Mutating a minibinder against a PemK/MazF family toxin

The target is a bacterial PemK/MazF family toxin of a type II toxin-antitoxin system.

Target sequence: MNPKPGEVWLVDLGLAAKMRPVVIISRYDPNPPRALVIYVPVTTQYRGSAYEVVLPKFPFLQEGSVANVQGLGSIPSVRLERKLGELSDEVMFNIKQALVFALDLEVDIQQDGSPDADA

Starting binder sequence: QATRIKIYRYSKKKAEEIWKKIEKLLPNAKRTIKDFTWPPKGEGFRITKLYLPEDGVYVSAMDSDKSDKAKIYLFYKRNTKIVKKLKEVLQ

All structures and binding outcomes here are computed predictions, untested by experiment.

Trial 1 makes the binder mutations Lys49Asn and Tyr73Leu. In simulations of the complex, this variant is predicted to bind less favorably than the starting design, which remains the baseline. There, Lys49 hydrogen-bonds to target Asn94 and Tyr73 rests against target Gln97. Shorter side chains may not reach these partners, but the variant cannot be placed reliably enough to tell.

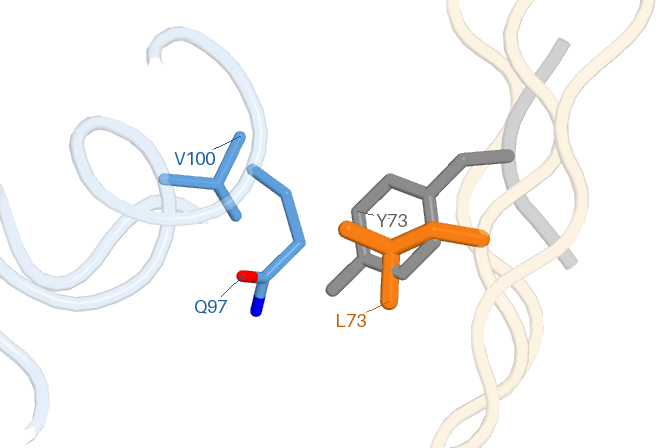
Tyr73Leu beside target Gln97 and Val100, with the old side chain gray, the new one orange and target residues blue. Only one of the repeated predictions is pictured each time, with dashes for its possible hydrogen bonds; some don't hold up in repeat predictions, and the text doesn't count them.

Trial 2 combines Thr3Ile, Ile5Val and Ile7Val, and predicted binding is weakened. In the baseline, Thr3 touches target Phe93 and hydrogen-bonds to target Lys96, Ile7 lies against target Val107, and Ile5 makes only glancing contact. The variant's position is uncertain, though losing a hydroxyl and trimming two nonpolar side chains could each cost something.

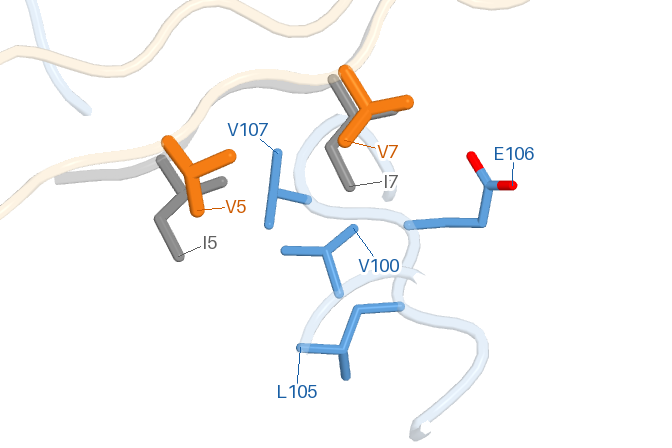
Ile7Val and Ile5Val near target Val100, Leu105, Glu106 and Val107.

In trial 3, Lys49Glu, Tyr58Glu and Gln91Asn are predicted to render the binder far less potent. Lys49 and Tyr58 both hydrogen-bond to target Asn94 in the baseline, and Tyr58 also engages target Phe93 and Gln97; Gln91 has no lasting partner. No dependable complex emerges, plausibly because two new carboxylates would sit near target Glu90.

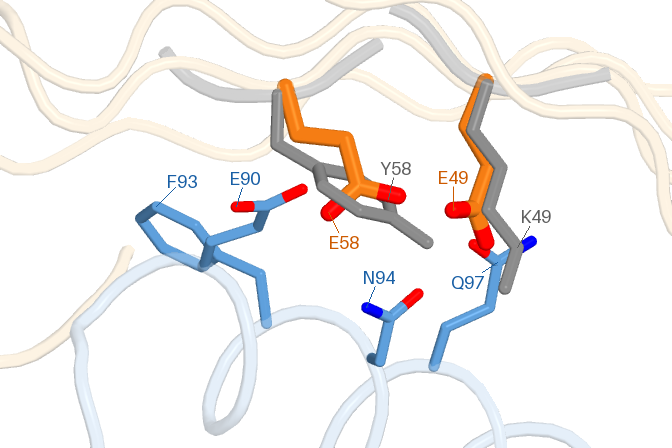
Tyr58Glu and Lys49Glu, overlaid on the baseline pose, with target Glu90, Phe93, Asn94 and Gln97.

Trial 4 introduces Tyr51Phe, Tyr58Met and Phe75Met. The variant is computed to bind more favorably and becomes the baseline. Phe51 keeps the tyrosine's contacts with target Glu90 and Phe93. Met58 gives up hydrogen bonds to target Asn94 and Gln97 and settles against the same pair as Phe51. Met75 retains target Phe93 and Gln97 but leaves Lys96, while binder Lys77 adds packing against target Asp89. Flexible, nonpolar side chains may fit around this target helix well enough to outweigh the lost bonds, though no single mutation can be credited.

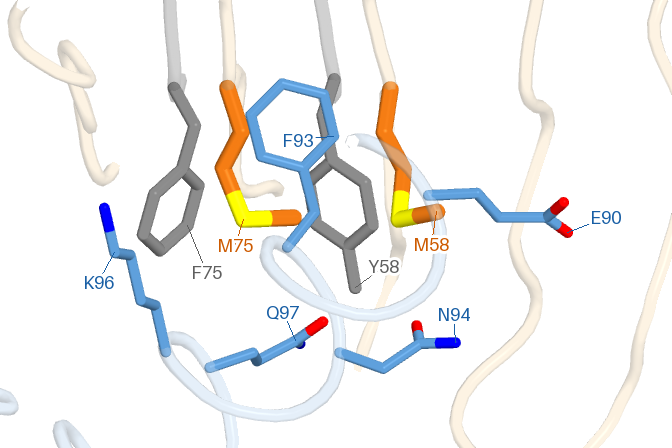
Tyr58Met and Phe75Met with target Glu90, Phe93, Asn94, Lys96 and Gln97.

Trial 5 makes Ile7Lys, Phe51His and Tyr73Ser, and computed binding is greatly weakened. In the baseline, Ile7 grazes target Val100 and the loop beyond, Phe51 covers target Glu90 and Phe93, and Tyr73 meets target Gln97. The variant has no well-defined placement; its more polar side chains probably replace that packing poorly.

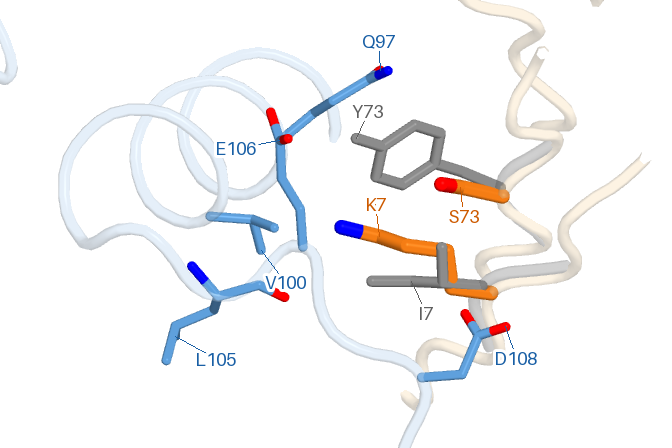
Ile7Lys and Tyr73Ser, overlaid on the baseline pose, with target Gln97, Val100, Leu105, Glu106 and Asp108.

In trial 6, Ile7Arg and Val57Glu are expected to make the binder much less potent. Both original residues only brush the target, Val57 at target Phe93, so their contacts explain little, and the new complex is uncertain. Charges at these nonpolar strand positions may disturb the binder's own sheet.

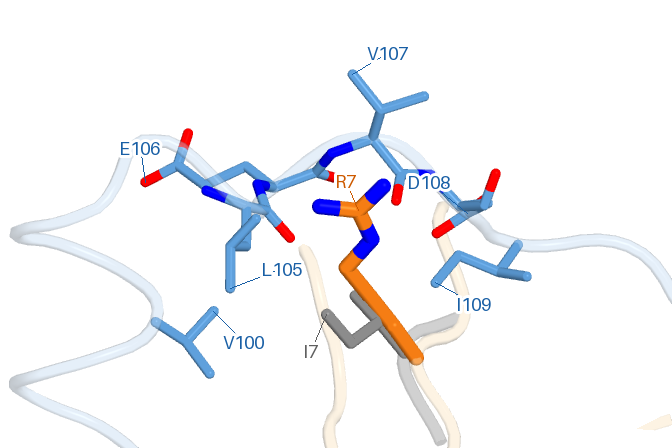
Ile7Arg, overlaid on the baseline pose, with target Val100 and Leu105 through Ile109.

Trial 7 brings together Ile7Val, Lys34Ala, Asn79Thr and Lys87Gln. The variant is predicted to bind far less favorably than the baseline. Ala34 loses the lysine's hydrogen bonds to the backbone of target Ser49 and Glu52, and Gln87 loses salt bridges to target Asp116 and Asp118. Position 7 stays marginal and position 79 unengaged, so removing the two lysines is the likeliest cause.

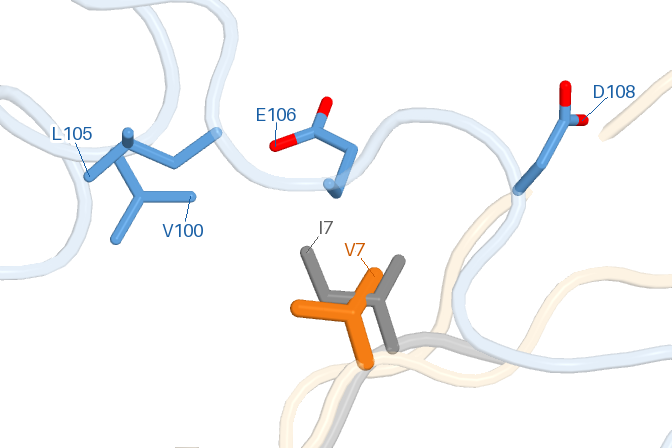
Ile7Val near target Val100, Leu105, Glu106 and Asp108.

Trial 8 tests Arg4Lys, Lys6Thr, Phe36Leu and Tyr76Lys, and the prediction is weaker binding. Leu36 still meets target Ala50, but Thr6 forfeits a salt bridge to target Asp116, and binder Trp38 loses its hydrogen bond and packing with target Tyr51. Binder Lys77 shifts its packing from target Asp89 to Phe93. The cost may be spread over several sites.

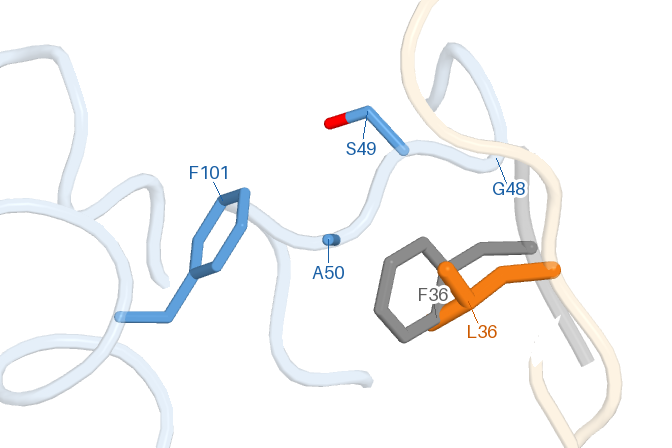
Phe36Leu with target Gly48, Ser49, Ala50 and Phe101.

In trial 9, Phe51His, Tyr73Gly, Lys77Asn and Lys87Pro leave the binder far less potent by prediction, with no trustworthy bound arrangement. They alter the rings facing target Phe93 and Gln97 and remove lysines that pair with target Asp89, Asp116 and Asp118. Glycine in a strand and proline in a helix could also destabilize the fold.

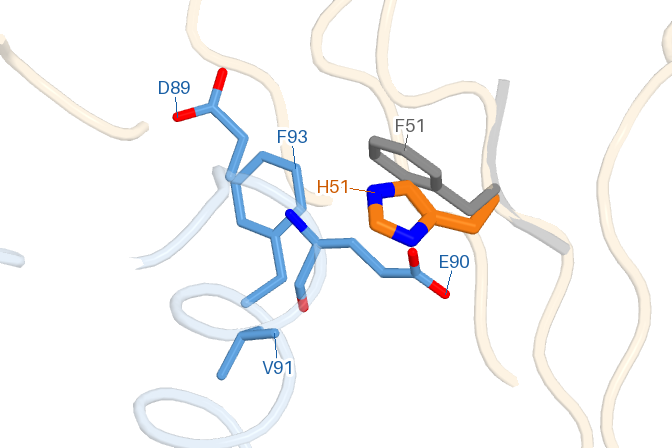
Phe51His, overlaid on the baseline pose, with target Asp89, Glu90, Val91 and Phe93.

Trial 10 pairs Thr3Ile with Phe36Leu, and the variant is expected to bind less favorably. Ile3, in a loop, adds target Met92 to its contacts with Phe93 and Lys96 but lacks the threonine's hydrogen bond to that lysine. Leu36 keeps target Ala50, while binder Trp38 again loses its packing against target Tyr51. The extra nonpolar contact apparently does not repay these losses.

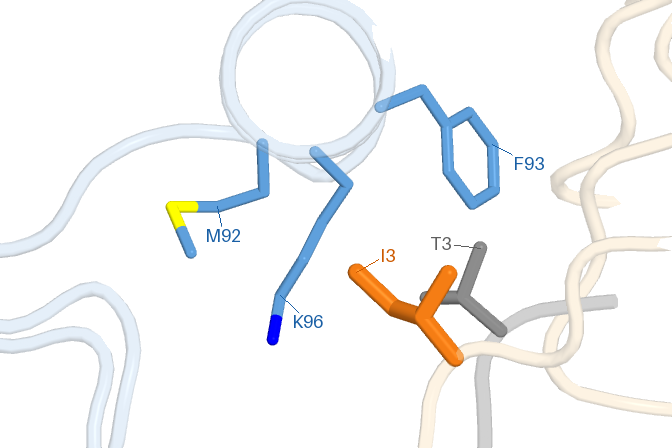
Thr3Ile with target Met92, Phe93 and Lys96.

Trial 11 makes Phe36Leu and Trp38Asp in the second strand. Predicted binding is improved, and both enter the baseline. Asp38 abandons the tryptophan's contacts with target Tyr51 and Phe101, but Leu36 now spreads from target Ala50 to Gly48 and Ser49, and binder Phe45 gains target Ala50 and Phe101. Removing the bulky indole may let these neighbors approach the target loop. Phe36Leu also appeared in two unsuccessful variants, so its value seems to depend on the accompanying mutations.

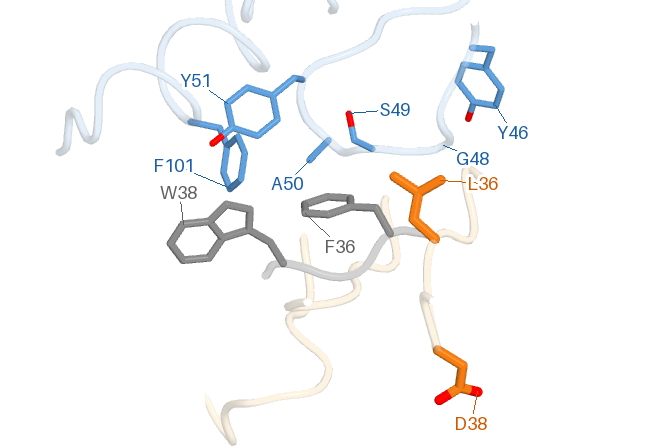
Phe36Leu and Trp38Asp with target Tyr46, Gly48 through Tyr51, and Phe101.

In trial 12, Thr3Ile, Ile5Met and Met58Leu are computed to make the binder much less potent. Met5 gains firmer contact with target Lys96 and Val100, and binder Ile7 and Lys87 pick up target Val107 and Asp116, respectively. However, Ile3 again lacks the hydrogen bond to target Lys96, and Leu58 touches only target Phe93, where the baseline methionine also reaches Glu90 and Asn94. These losses may matter more than the gains.

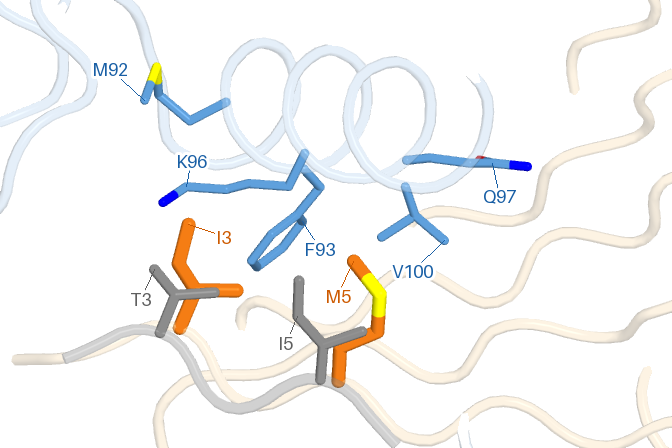
Thr3Ile and Ile5Met with target Met92, Phe93, Lys96, Gln97 and Val100.

Trial 13 combines Met62Ala and Tyr73Glu. In the modelled complex, the variant is predicted to bind far less favorably. Ala62 loses the methionine's contact with target Phe101, and Glu73 exchanges packing against target Gln97 for a hydrogen bond. The binder shifts, its Phe45 leaving target Ala50 and Phe101 and its Lys49 no longer packing against target Asn94. This suggests that nonpolar cover around target Phe101 is worth more than the new polar bond.

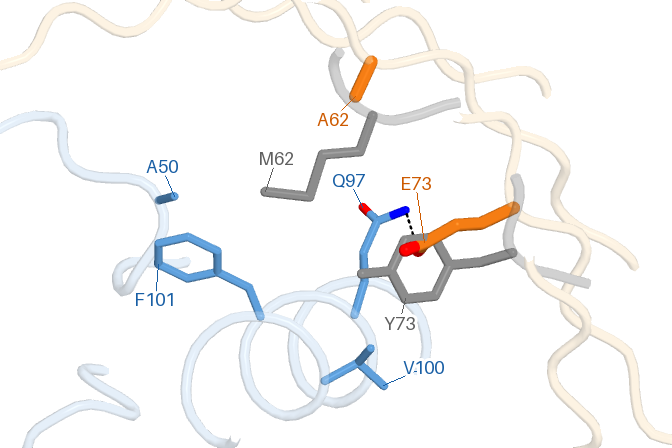
Tyr73Glu and Met62Ala with target Ala50, Gln97, Val100 and Phe101.

Trial 14 introduces Thr3Trp, Lys6Phe, Tyr73Ala and Leu90Asn, and predicted binding is sharply weakened. In the baseline, Thr3, Lys6 and Tyr73 meet target Lys96, Ile109 and Gln97, respectively, while helical Leu90 has no consistent partner on the target. The new contacts cannot be assigned, but tryptophan may crowd the threonine's site and alanine may leave a gap.

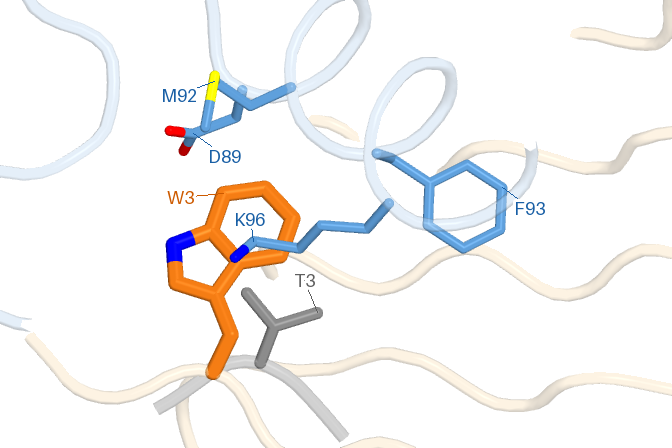
Thr3Trp with target Asp89, Met92, Phe93 and Lys96.

In trial 15, Tyr10Ile, Lys34Met, Phe51Trp and Met58Lys lower the binder's expected potency. Ile10 gains target Asp112, Trp51 extends to target Asp89, and Lys58 hydrogen-bonds to target Asn94, Gln97 and the Phe93 backbone. Yet Met34 loses the bond to the backbone of target Glu52, and the binder moves, losing the packing of its Lys30 against target Glu90 and its Met75 against target Gln97. The new interactions seem to come at the expense of the existing fit.

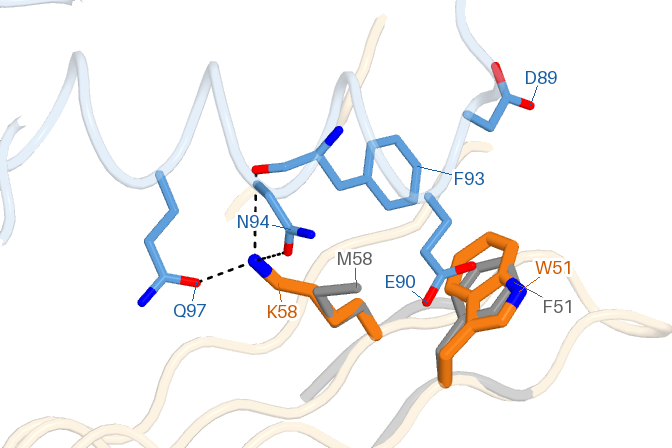
Met58Lys and Phe51Trp with target Asp89, Glu90, Phe93, Asn94 and Gln97.

Trial 16 tests Arg9Lys, Asp38Asn, Gly44Lys and Gly56Asn. The variant is predicted to bind more favorably and becomes the baseline. Lys9 preserves the salt bridge to target Glu106, and position 44 remains unengaged. Unlike the aspartate, Asn38 touches target Ser49 and hydrogen-bonds to the Ala50 backbone; nearby, binder Pro39 gains target Arg47 as Leu36 releases target Ser49. Asn56 hydrogen-bonds to target Asp89, where glycine only skimmed target Phe93. The two amides plausibly supply the gain, although neither is tested alone.

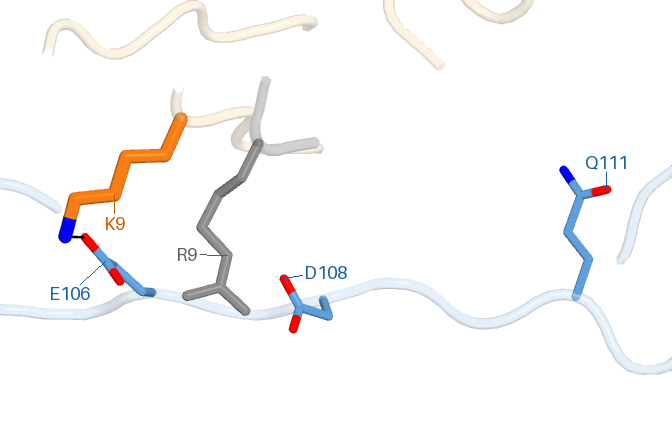
Arg9Lys with target Glu106, Asp108 and Gln111.

The trial 16 design is the best overall and is predicted to bind far better than the start, with a confidently modelled interface. It carries Arg9Lys, Phe36Leu, Trp38Asn, Gly44Lys, Tyr51Phe, Gly56Asn, Tyr58Met and Phe75Met.

Final binder sequence: QATRIKIYKYSKKKAEEIWKKIEKLLPNAKRTIKDLTNPPKGEKFRITKLFLPEDNVMVSAMDSDKSDKAKIYLMYKRNTKIVKKLKEVLQ

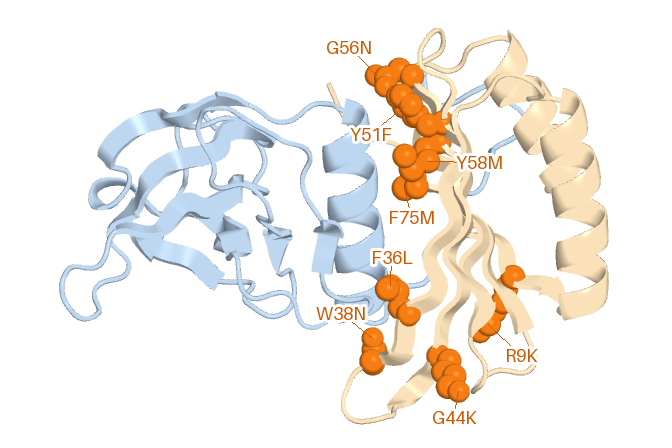
The final complex, with the target pale blue, the binder pale orange and side chains that differ from the start as orange spheres.

The predictions favor a largely nonpolar sheet face laid across the target helix that bears Phe93, Gln97 and Phe101. Binder Phe51, Met58 and Met75 surround target Phe93, Tyr73 covers target Gln97 and Val100, and Met62 and Phe45 meet target Phe101. At the target loop around Ala50, leucine at binder position 36 with a small polar residue at 38 is preferred to the original aromatic pair.

Around this core, the favored designs answer the target's acidic residues with positive charge: binder Lys9 and Lys71 at target Glu106, Lys30 at Glu90, Lys77 at Asp89, and Lys87 at Asp118. Hydrogen bonds from binder Thr3, Lys49, Asn56 and Ser60 reach target Lys96, Asn94, Asp89 and Gln97, respectively.

The predictions disfavor variants that replace binder Thr3, Lys34 or Tyr73, shorten or charge Ile7, put histidine or tryptophan at 51, place a charge or leucine at 58, or truncate Met62. Because every trial changes several residues, these preferences are inferred from combinations.